Side-chain changes in a nanobody against a Pseudomonas syringae DUF4224 protein

The target, a DUF4224 domain-containing protein: MDEIHFLSHEEVCTLTGAKTKAGQITVLKRNGIRHTIKRSGWPCVIASALTGEAVTTTTSGKPKWQPRLVG

The starting nanobody: QVQLVESGGGLVQTGDSLRLSCAASGRTDSIDTMGWFRQAPGKERELVAAIVWAIGHTYYADFAKGRFTISRDNAKNMLYLRMSSLKPEDTAVYYCAARGGLLIKERAEYYDYWGQGTQVTVSS

Backbone model:
Amino acid sequence: MDEIHFLSHEEVCTLTGAKTKAGQITVLKRNGIRHTIKRSGWPCVIASALTGEAVTTTTSGKPKWQPRLVG
Amino acid sequence: QVQLVESGGGLVQTGDSLRLSCAASGRTDSIDTMGWFRQAPGKERELVAAIVWAIGHTYYADFAKGRFTISRDNAKNMLYLRMSSLKPEDTAVYYCAARGGLLIKERAEYYDYWGQGTQVTVSS
Repeated sequence: MDEIHFLSHEEVCTLTGAKTKAGQITVLKRNGIRHTIKRSGWPCVIASALTGEAVTTTTSGKPKWQPRLVG
Repeated sequence: QVQLVESGGGLVQTGDSLRLSCAASGRTDSIDTMGWFRQAPGKERELVAAIVWAIGHTYYADFAKGRFTISRDNAKNMLYLRMSSLKPEDTAVYYCAARGGLLIKERAEYYDYWGQGTQVTVSS
């Protein structure tokens, strides 16, 4: 259905307004944008991550599952 | 704070094309995403298309794919919607909307700034 399209380094720089690894990651986390970290340390962002629900960041960067409890 | 003004609506015939424009002014540096919504009589506002302002990444609702094109002019702070192959079911008030956040949201409640709307009427 949807193609996987990775944002280029330049697109991530422009998107986040940051030129450093830490700066880019900070902005991505602040906005809840799903991303992974390349071996180089630079964030990797799939274009589809720019639509939808923000994610809660964990130590592993995975969404945290939360059970619904009936009060 | 942020003002959005739509233009370009009007009465057209089935199959025609029309370009909507939205001029953004004020504190536009607080806007990260913009989009077009539409509302037909008796219906809720629905997202037509949206764009991540800084990089031009776009999203389209299913009904708009292949017929509508969203674009922006960064220098003029203008958002556009080119609509082609128009159908009577596209008849609606079209709204320009903006939000401070890099994620595109489909629901109208997530958008902080709105224009007054421009009427598009497509006759058969």

The site combines a largely nonpolar helical surface, including target L15, A47 and L50, with loop residues I33, T51 and G52. The binder's CDR2 rests mainly on the helices, while CDR3 adds packing and pairs its backbone with target L50 and G52. Numbering is sequential along each chain and follows no antibody scheme.

All structures and binding effects here are computed, and none is measured. Each mutant is made from and compared with the incumbent, the best design so far.

1. Q: What does L102T in CDR3 do?

A: Predicted binding is weaker. Binder L102 lies against target L15, N31 and I33, with a backbone hydrogen bond to N31, whereas the mutant cannot be placed reliably. Threonine is probably too short and polar for this patch.

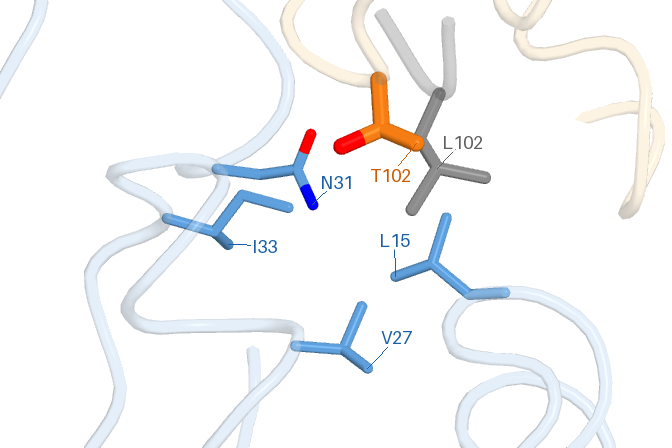
L102T beside target L15, N31 and I33, with the old side chain gray, the new one orange and target residues blue. Throughout, dashed lines are the polar contacts of just the one model drawn; a bond that most other predictions lack is treated as absent in the text.

2. Q: How does K105P in CDR3 fare?

A: It is far less likely to bind, by the model. Binder K105 hydrogen-bonds to the backbone of target G52, and with proline no dependable complex emerges. Proline cannot donate that bond and may also distort the loop.

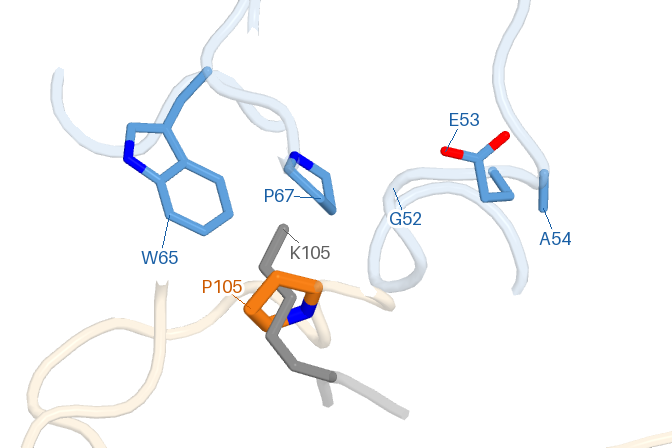
K105P near target G52, E53 and A54.

3. Q: What comes of G101F/K105R in CDR3?

A: The pair is predicted to boost binding and becomes the incumbent. Binder R105 keeps the bond to target G52 and adds packing and a salt bridge with E53. Binder F101 only grazes target R30 and N31, much as glycine grazed N31. Elsewhere, binder H57 gains a hydrogen bond to target A47, and binder L103 trades target I33 for T51. Charge pairing may help, but neither change is tested alone.

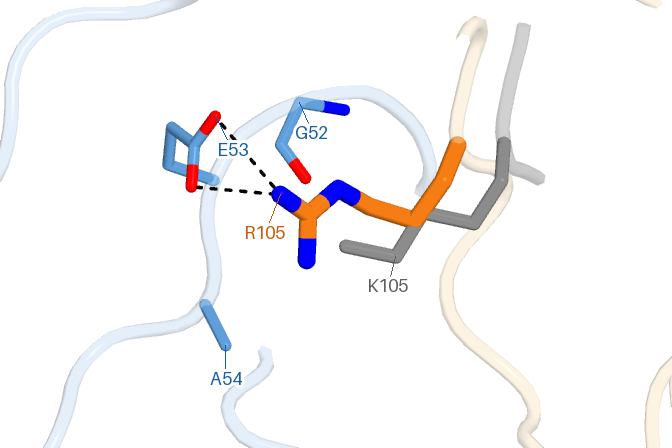
K105R with target G52, E53 and A54.

4. Q: What is the effect of R105Y?

A: It underperforms in silico. Tyrosine rests against target G52 but gives up arginine's hydrogen bond and its salt bridge to target E53. The pose shifts, separating binder A54 from target T14 and removing binder I104's packing against target T51. A neutral ring seems less suited to this polar spot.

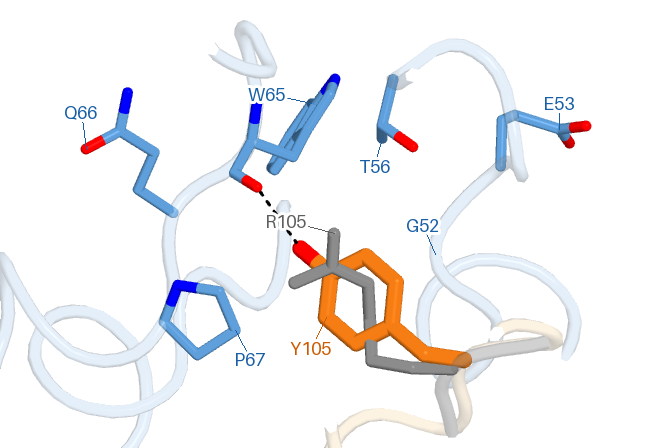
R105Y near target G52, E53 and W65, with the old binder laid onto the new pose.

5. Q: What happens with E106H in CDR3?

A: The change is computed to be favorable and is kept. Binder E106 has no stable partner, and histidine just brushes target T51. Binder L103 regains target I33, while binder I55 loses target E11. Removing a negative charge near target E53 might help, though the contacts offer no clear explanation.

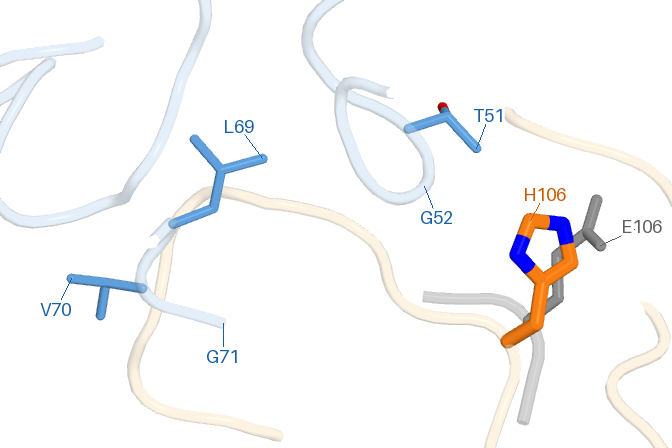
E106H near target T51, G52 and G71.

6. Q: How does V52I/L103I, spanning CDR2 and CDR3, compare?

A: Predicted binding is weaker. Binder position 52 still meets target L50, and position 103 retains target L50, T51 and G52 but loses I33. Binder L102 also loses target I33 and binder I55 loses target L7, although binder H106 settles against target T51. Thinner nonpolar packing may be the cost.

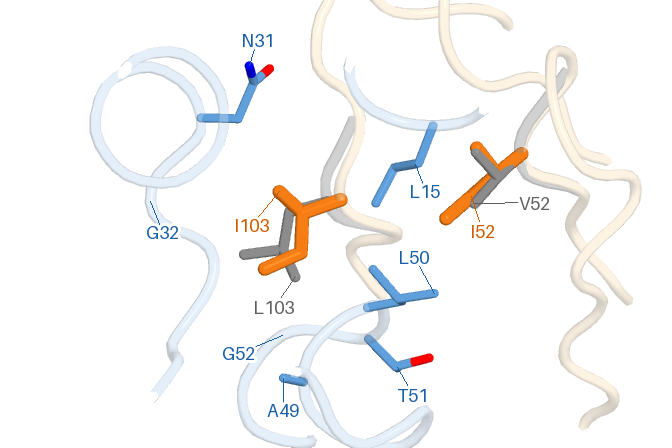
V52I/L103I near target L15, L50 and T51, with the old binder laid onto the new pose.

7. Q: What does V52H/H57Y in CDR2 do?

A: It is computed to be strongly unfavorable. In the incumbent, both residues touch target L50, and binder H57 also hydrogen-bonds to the backbone of target A47. The mutant has no convincing pose. A polar histidine against leucine, or crowding by the larger side chains, could be responsible.

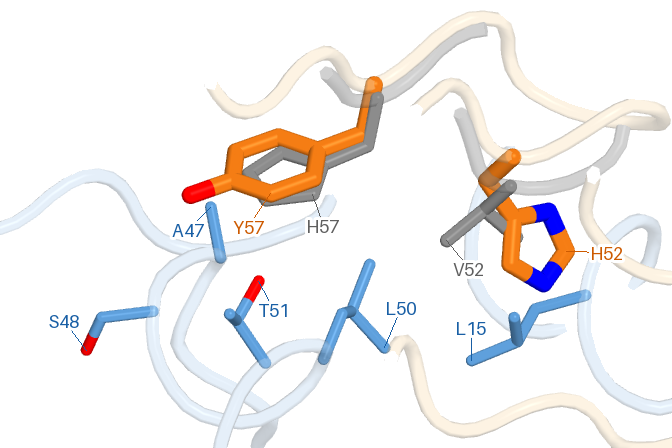
V52H/H57Y beside target A47, L50 and T51.

8. Q: What follows from I55Y/L103M?

A: Predicted binding is much weaker. Binder I55 in CDR2 covers target L7, T14 and L15; tyrosine drops T14, adds target E11 and L50, and hydrogen-bonds to target H5. Methionine at binder 103 loses target L50, and the pose shifts. The new contacts apparently cannot make up for disturbing the original fit.

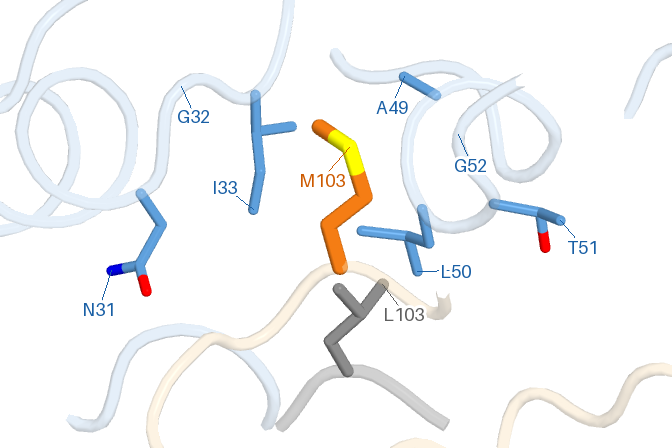
L103M among target I33, L50, T51 and G52.

9. Q: How does I55F/Y59V/L103T/R105L fare?

A: It underperforms badly in silico and has no reliable placement. The changes affect packing against target L15, I33, L50 and T51, and remove binder R105, which in this incumbent only skims target G52 and E53. Lost nonpolar bulk at binder 59 and 103 may matter, but the effects cannot be separated.

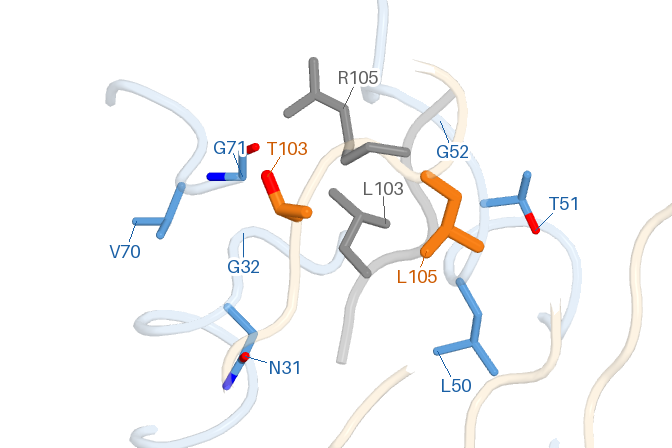
L103T/R105L near target L50, T51 and G52, with the mutant laid onto the earlier pose.

10. Q: What about R105P/H106R?

A: This mutant is far less likely to bind, by the model. The original residues make only light contact with target T51 to E53, yet replacing them leaves no trustworthy pose. Together with K105P, this suggests that proline disrupts the loop beside binder I104's backbone bonds, though H106R may contribute.

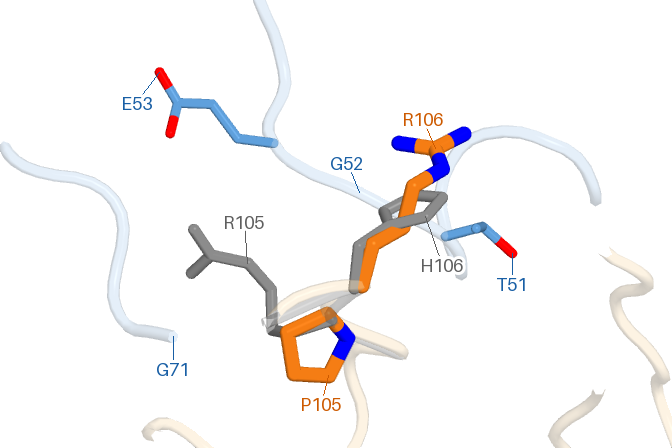
R105P/H106R near target T51, G52 and E53, with the mutant laid onto the earlier pose.

11. Q: What comes of I55A/Y59F in CDR2?

A: The pair is predicted to diminish binding sharply. Binder I55 contacts target L7, T14 and L15, and binder Y59 contacts target T51; the mutant's placement is uncertain. Alanine removes much of a nonpolar side chain while phenylalanine removes only a hydroxyl, making I55A the likelier, though unproven, cause.

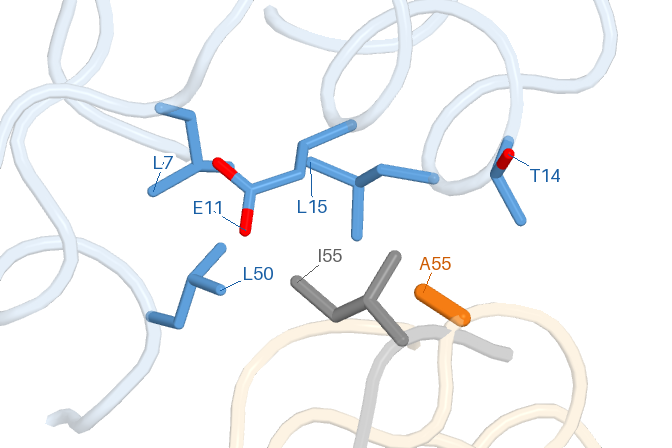
I55A facing target L7, T14 and L15.

12. Q: What does R99Y in CDR3 do?

A: It is computed to be unfavorable. Neither arginine nor tyrosine holds a steady target contact here, but binder L103 loses target I33. The effect may be indirect, through the shape of the loop.

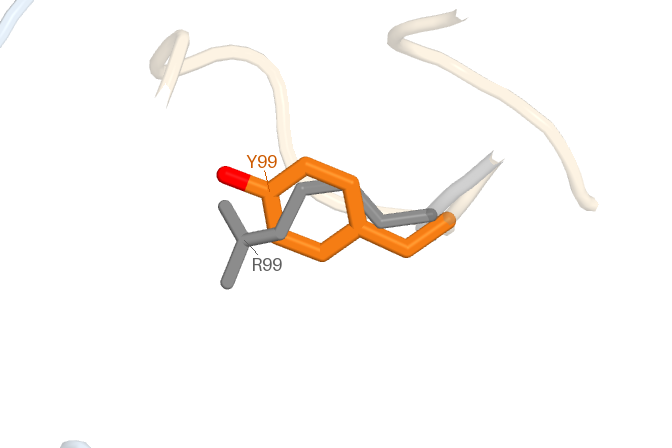
R99Y with the old binder laid onto the new pose and no target residue close enough to draw.

13. Q: How does Y59F/L102F compare?

A: Predicted binding is weaker. Binder F59 still meets target T51, and binder F102 keeps leucine's contacts while adding target V27 and L28. The contacts do not explain the decline, and they show that touching more of the target need not improve a prediction.

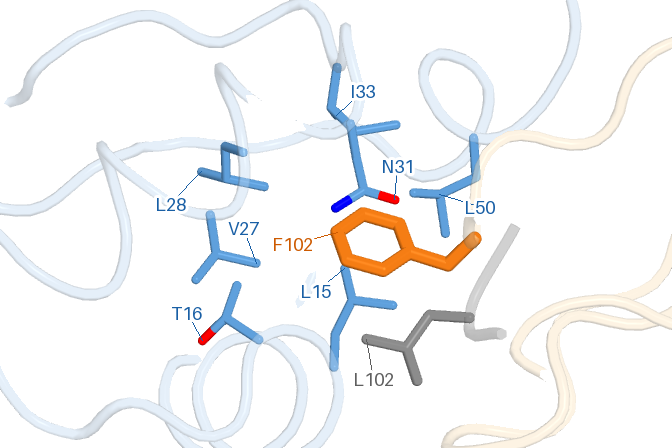
L102F among target L15, V27, L28, N31 and I33.

14. Q: What happens with V52I/A54V/H57F/D112T?

A: It outperforms in silico and becomes the incumbent. In CDR2, I52 stays on target L50, and V54 reaches target L15 where alanine only grazed target T14. Binder F57 keeps target A47 and L50 without histidine's hydrogen bond. Position 112 in CDR3 has no steady contact either way.

Binder H106 gains a hydrogen bond to target T51 and binder R105 reaches target A54, while some packing with target L7, I33 and G52 is lost. A more hydrophobic CDR2 plausibly suits the helical surface, but credit belongs to the whole set.

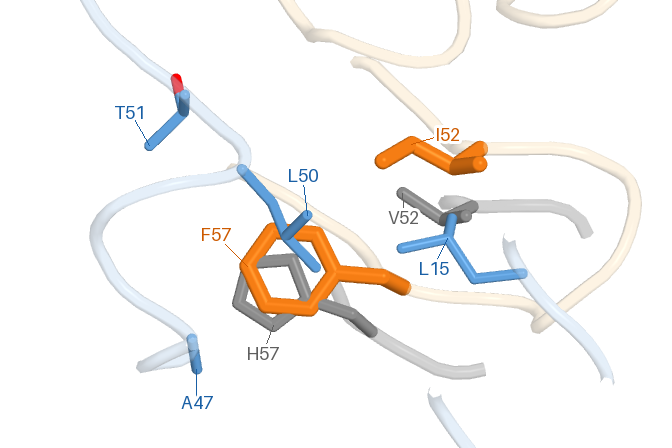
V52I/H57F against target L15, A47, L50 and T51.

15. Q: What is the effect of I55L/F57V/L102M/R105S?

A: Predicted binding is far weaker, with no credible pose. The changes reshape binder 55 and 102, which both meet target L15, remove the ring over target A47 and L50, and shorten the side chain bonded to target G52 and G71. Positions 55, 57 and 102 all stay nonpolar, so shape may matter, though losing arginine could also explain it.

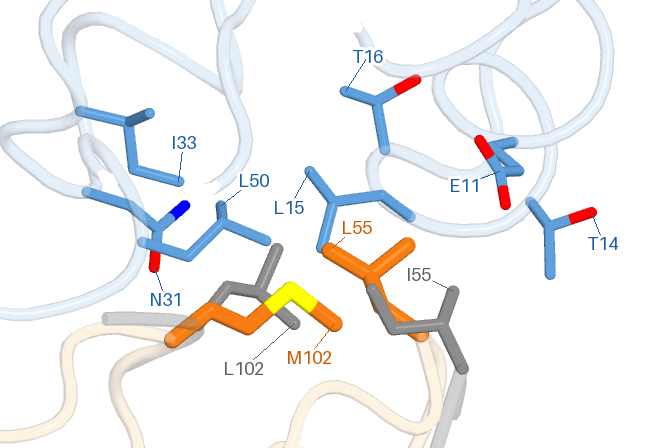
I55L/L102M near target T14, L15 and N31, with the mutant laid onto the earlier pose.

16. Q: How does D32K/R99Y/L103I fare?

A: It is more likely to bind, by the model, and is carried forward. Position 32 in CDR1 has no steady contact before or after. Binder Y99 loses the bond that arginine makes to target G71 in this incumbent, and binder I103 keeps target I33 and L50 but releases T51.

New hydrogen bonds join binder I104's backbone to target T51 and binder H106 to target G52, suggesting a better-seated loop. R99Y and L103I both appear in earlier losing mutants, so their effects may depend on the surrounding sequence, or D32K may outweigh them.

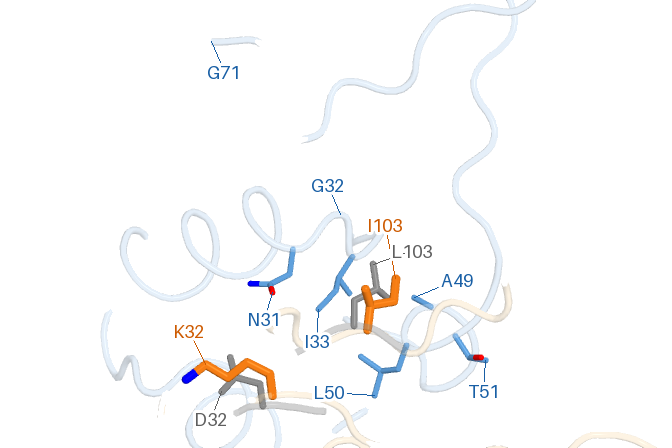
D32K/L103I with target N31, I33, L50 and T51.

17. Q: What follows from F57H/I103L/H106R?

A: The set is predicted to diminish binding. The reversions largely preserve packing, with binder 57 losing target T51 and binder 103 regaining it. Binder H106, however, hydrogen-bonds with target T51, G52 and E53, whereas arginine merely brushes T51. Binder I104's bond to target T51 also disappears. Losing this network is a plausible cause.

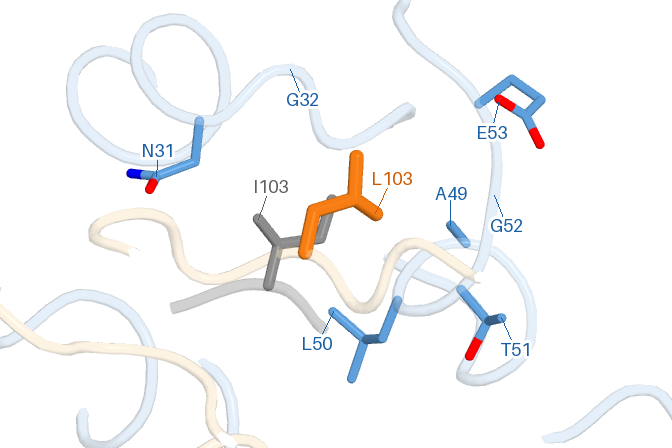
I103L near target N31, L50, T51 and G52.

18. Q: What does I103S/R105K do?

A: It underperforms by a wide margin in silico. Serine scarcely reaches target I33 and L50, where isoleucine packs. Lysine keeps the charge but loses arginine's bond to target G52 and its packing with target E53 and A54. Both changes appear to loosen CDR3's hold.

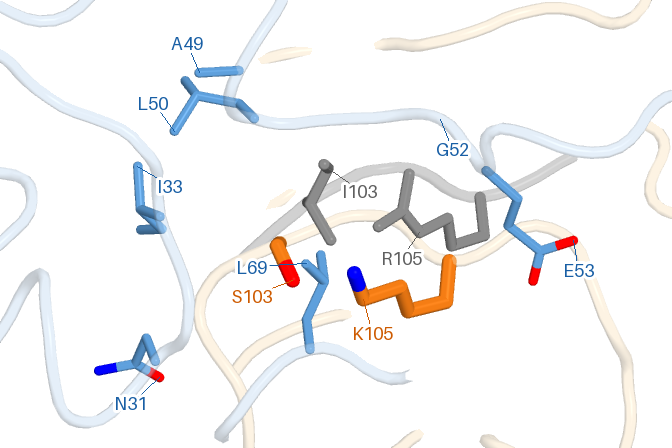
I103S/R105K near target I33, L50, G52 and E53.

The best design overall is mutant 16, whose predicted binding is far stronger than the starting nanobody's and whose interface is modelled with confidence. It carries D32K/V52I/A54V/H57F/R99Y/G101F/L103I/K105R/E106H/D112T.

Its sequence: QVQLVESGGGLVQTGDSLRLSCAASGRTDSIKTMGWFRQAPGKERELVAAIIWVIGFTYYADFAKGRFTISRDNAKNMLYLRMSSLKPEDTAVYYCAAYGFLIIRHRAEYYTYWGQGTQVTVSS

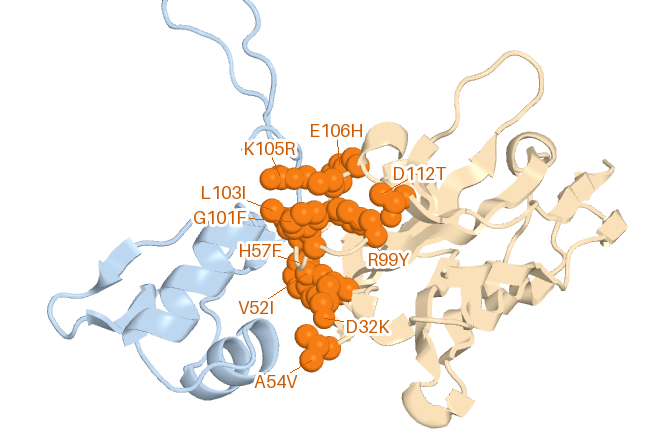
The whole final complex, with the target pale blue, the binder pale orange and side chains that differ from the start as orange spheres.

What does this target want from a binder? The predictions favor a fitted nonpolar surface beside a hydrogen-bonded loop. In CDR2, aliphatic I52, V54 and I55 cover target T14, L15 and L50, while the binder's aromatic F57 and Y59 cover target A47, L50 and T51. In CDR3, they favor leucine at 102 against target L15 and N31, and isoleucine or leucine at 103 against target I33 and L50.

Along target L50 to E53, the predictions favor backbone pairing by binder I104, a long hydrogen-bond donor such as arginine at 105, and histidine at 106. They argue against proline or tyrosine at binder 105 and small polar residues at 102 or 103. Replacing I55 or putting histidine at 52 also looks risky, although that evidence, like that for 103, comes only from combined changes.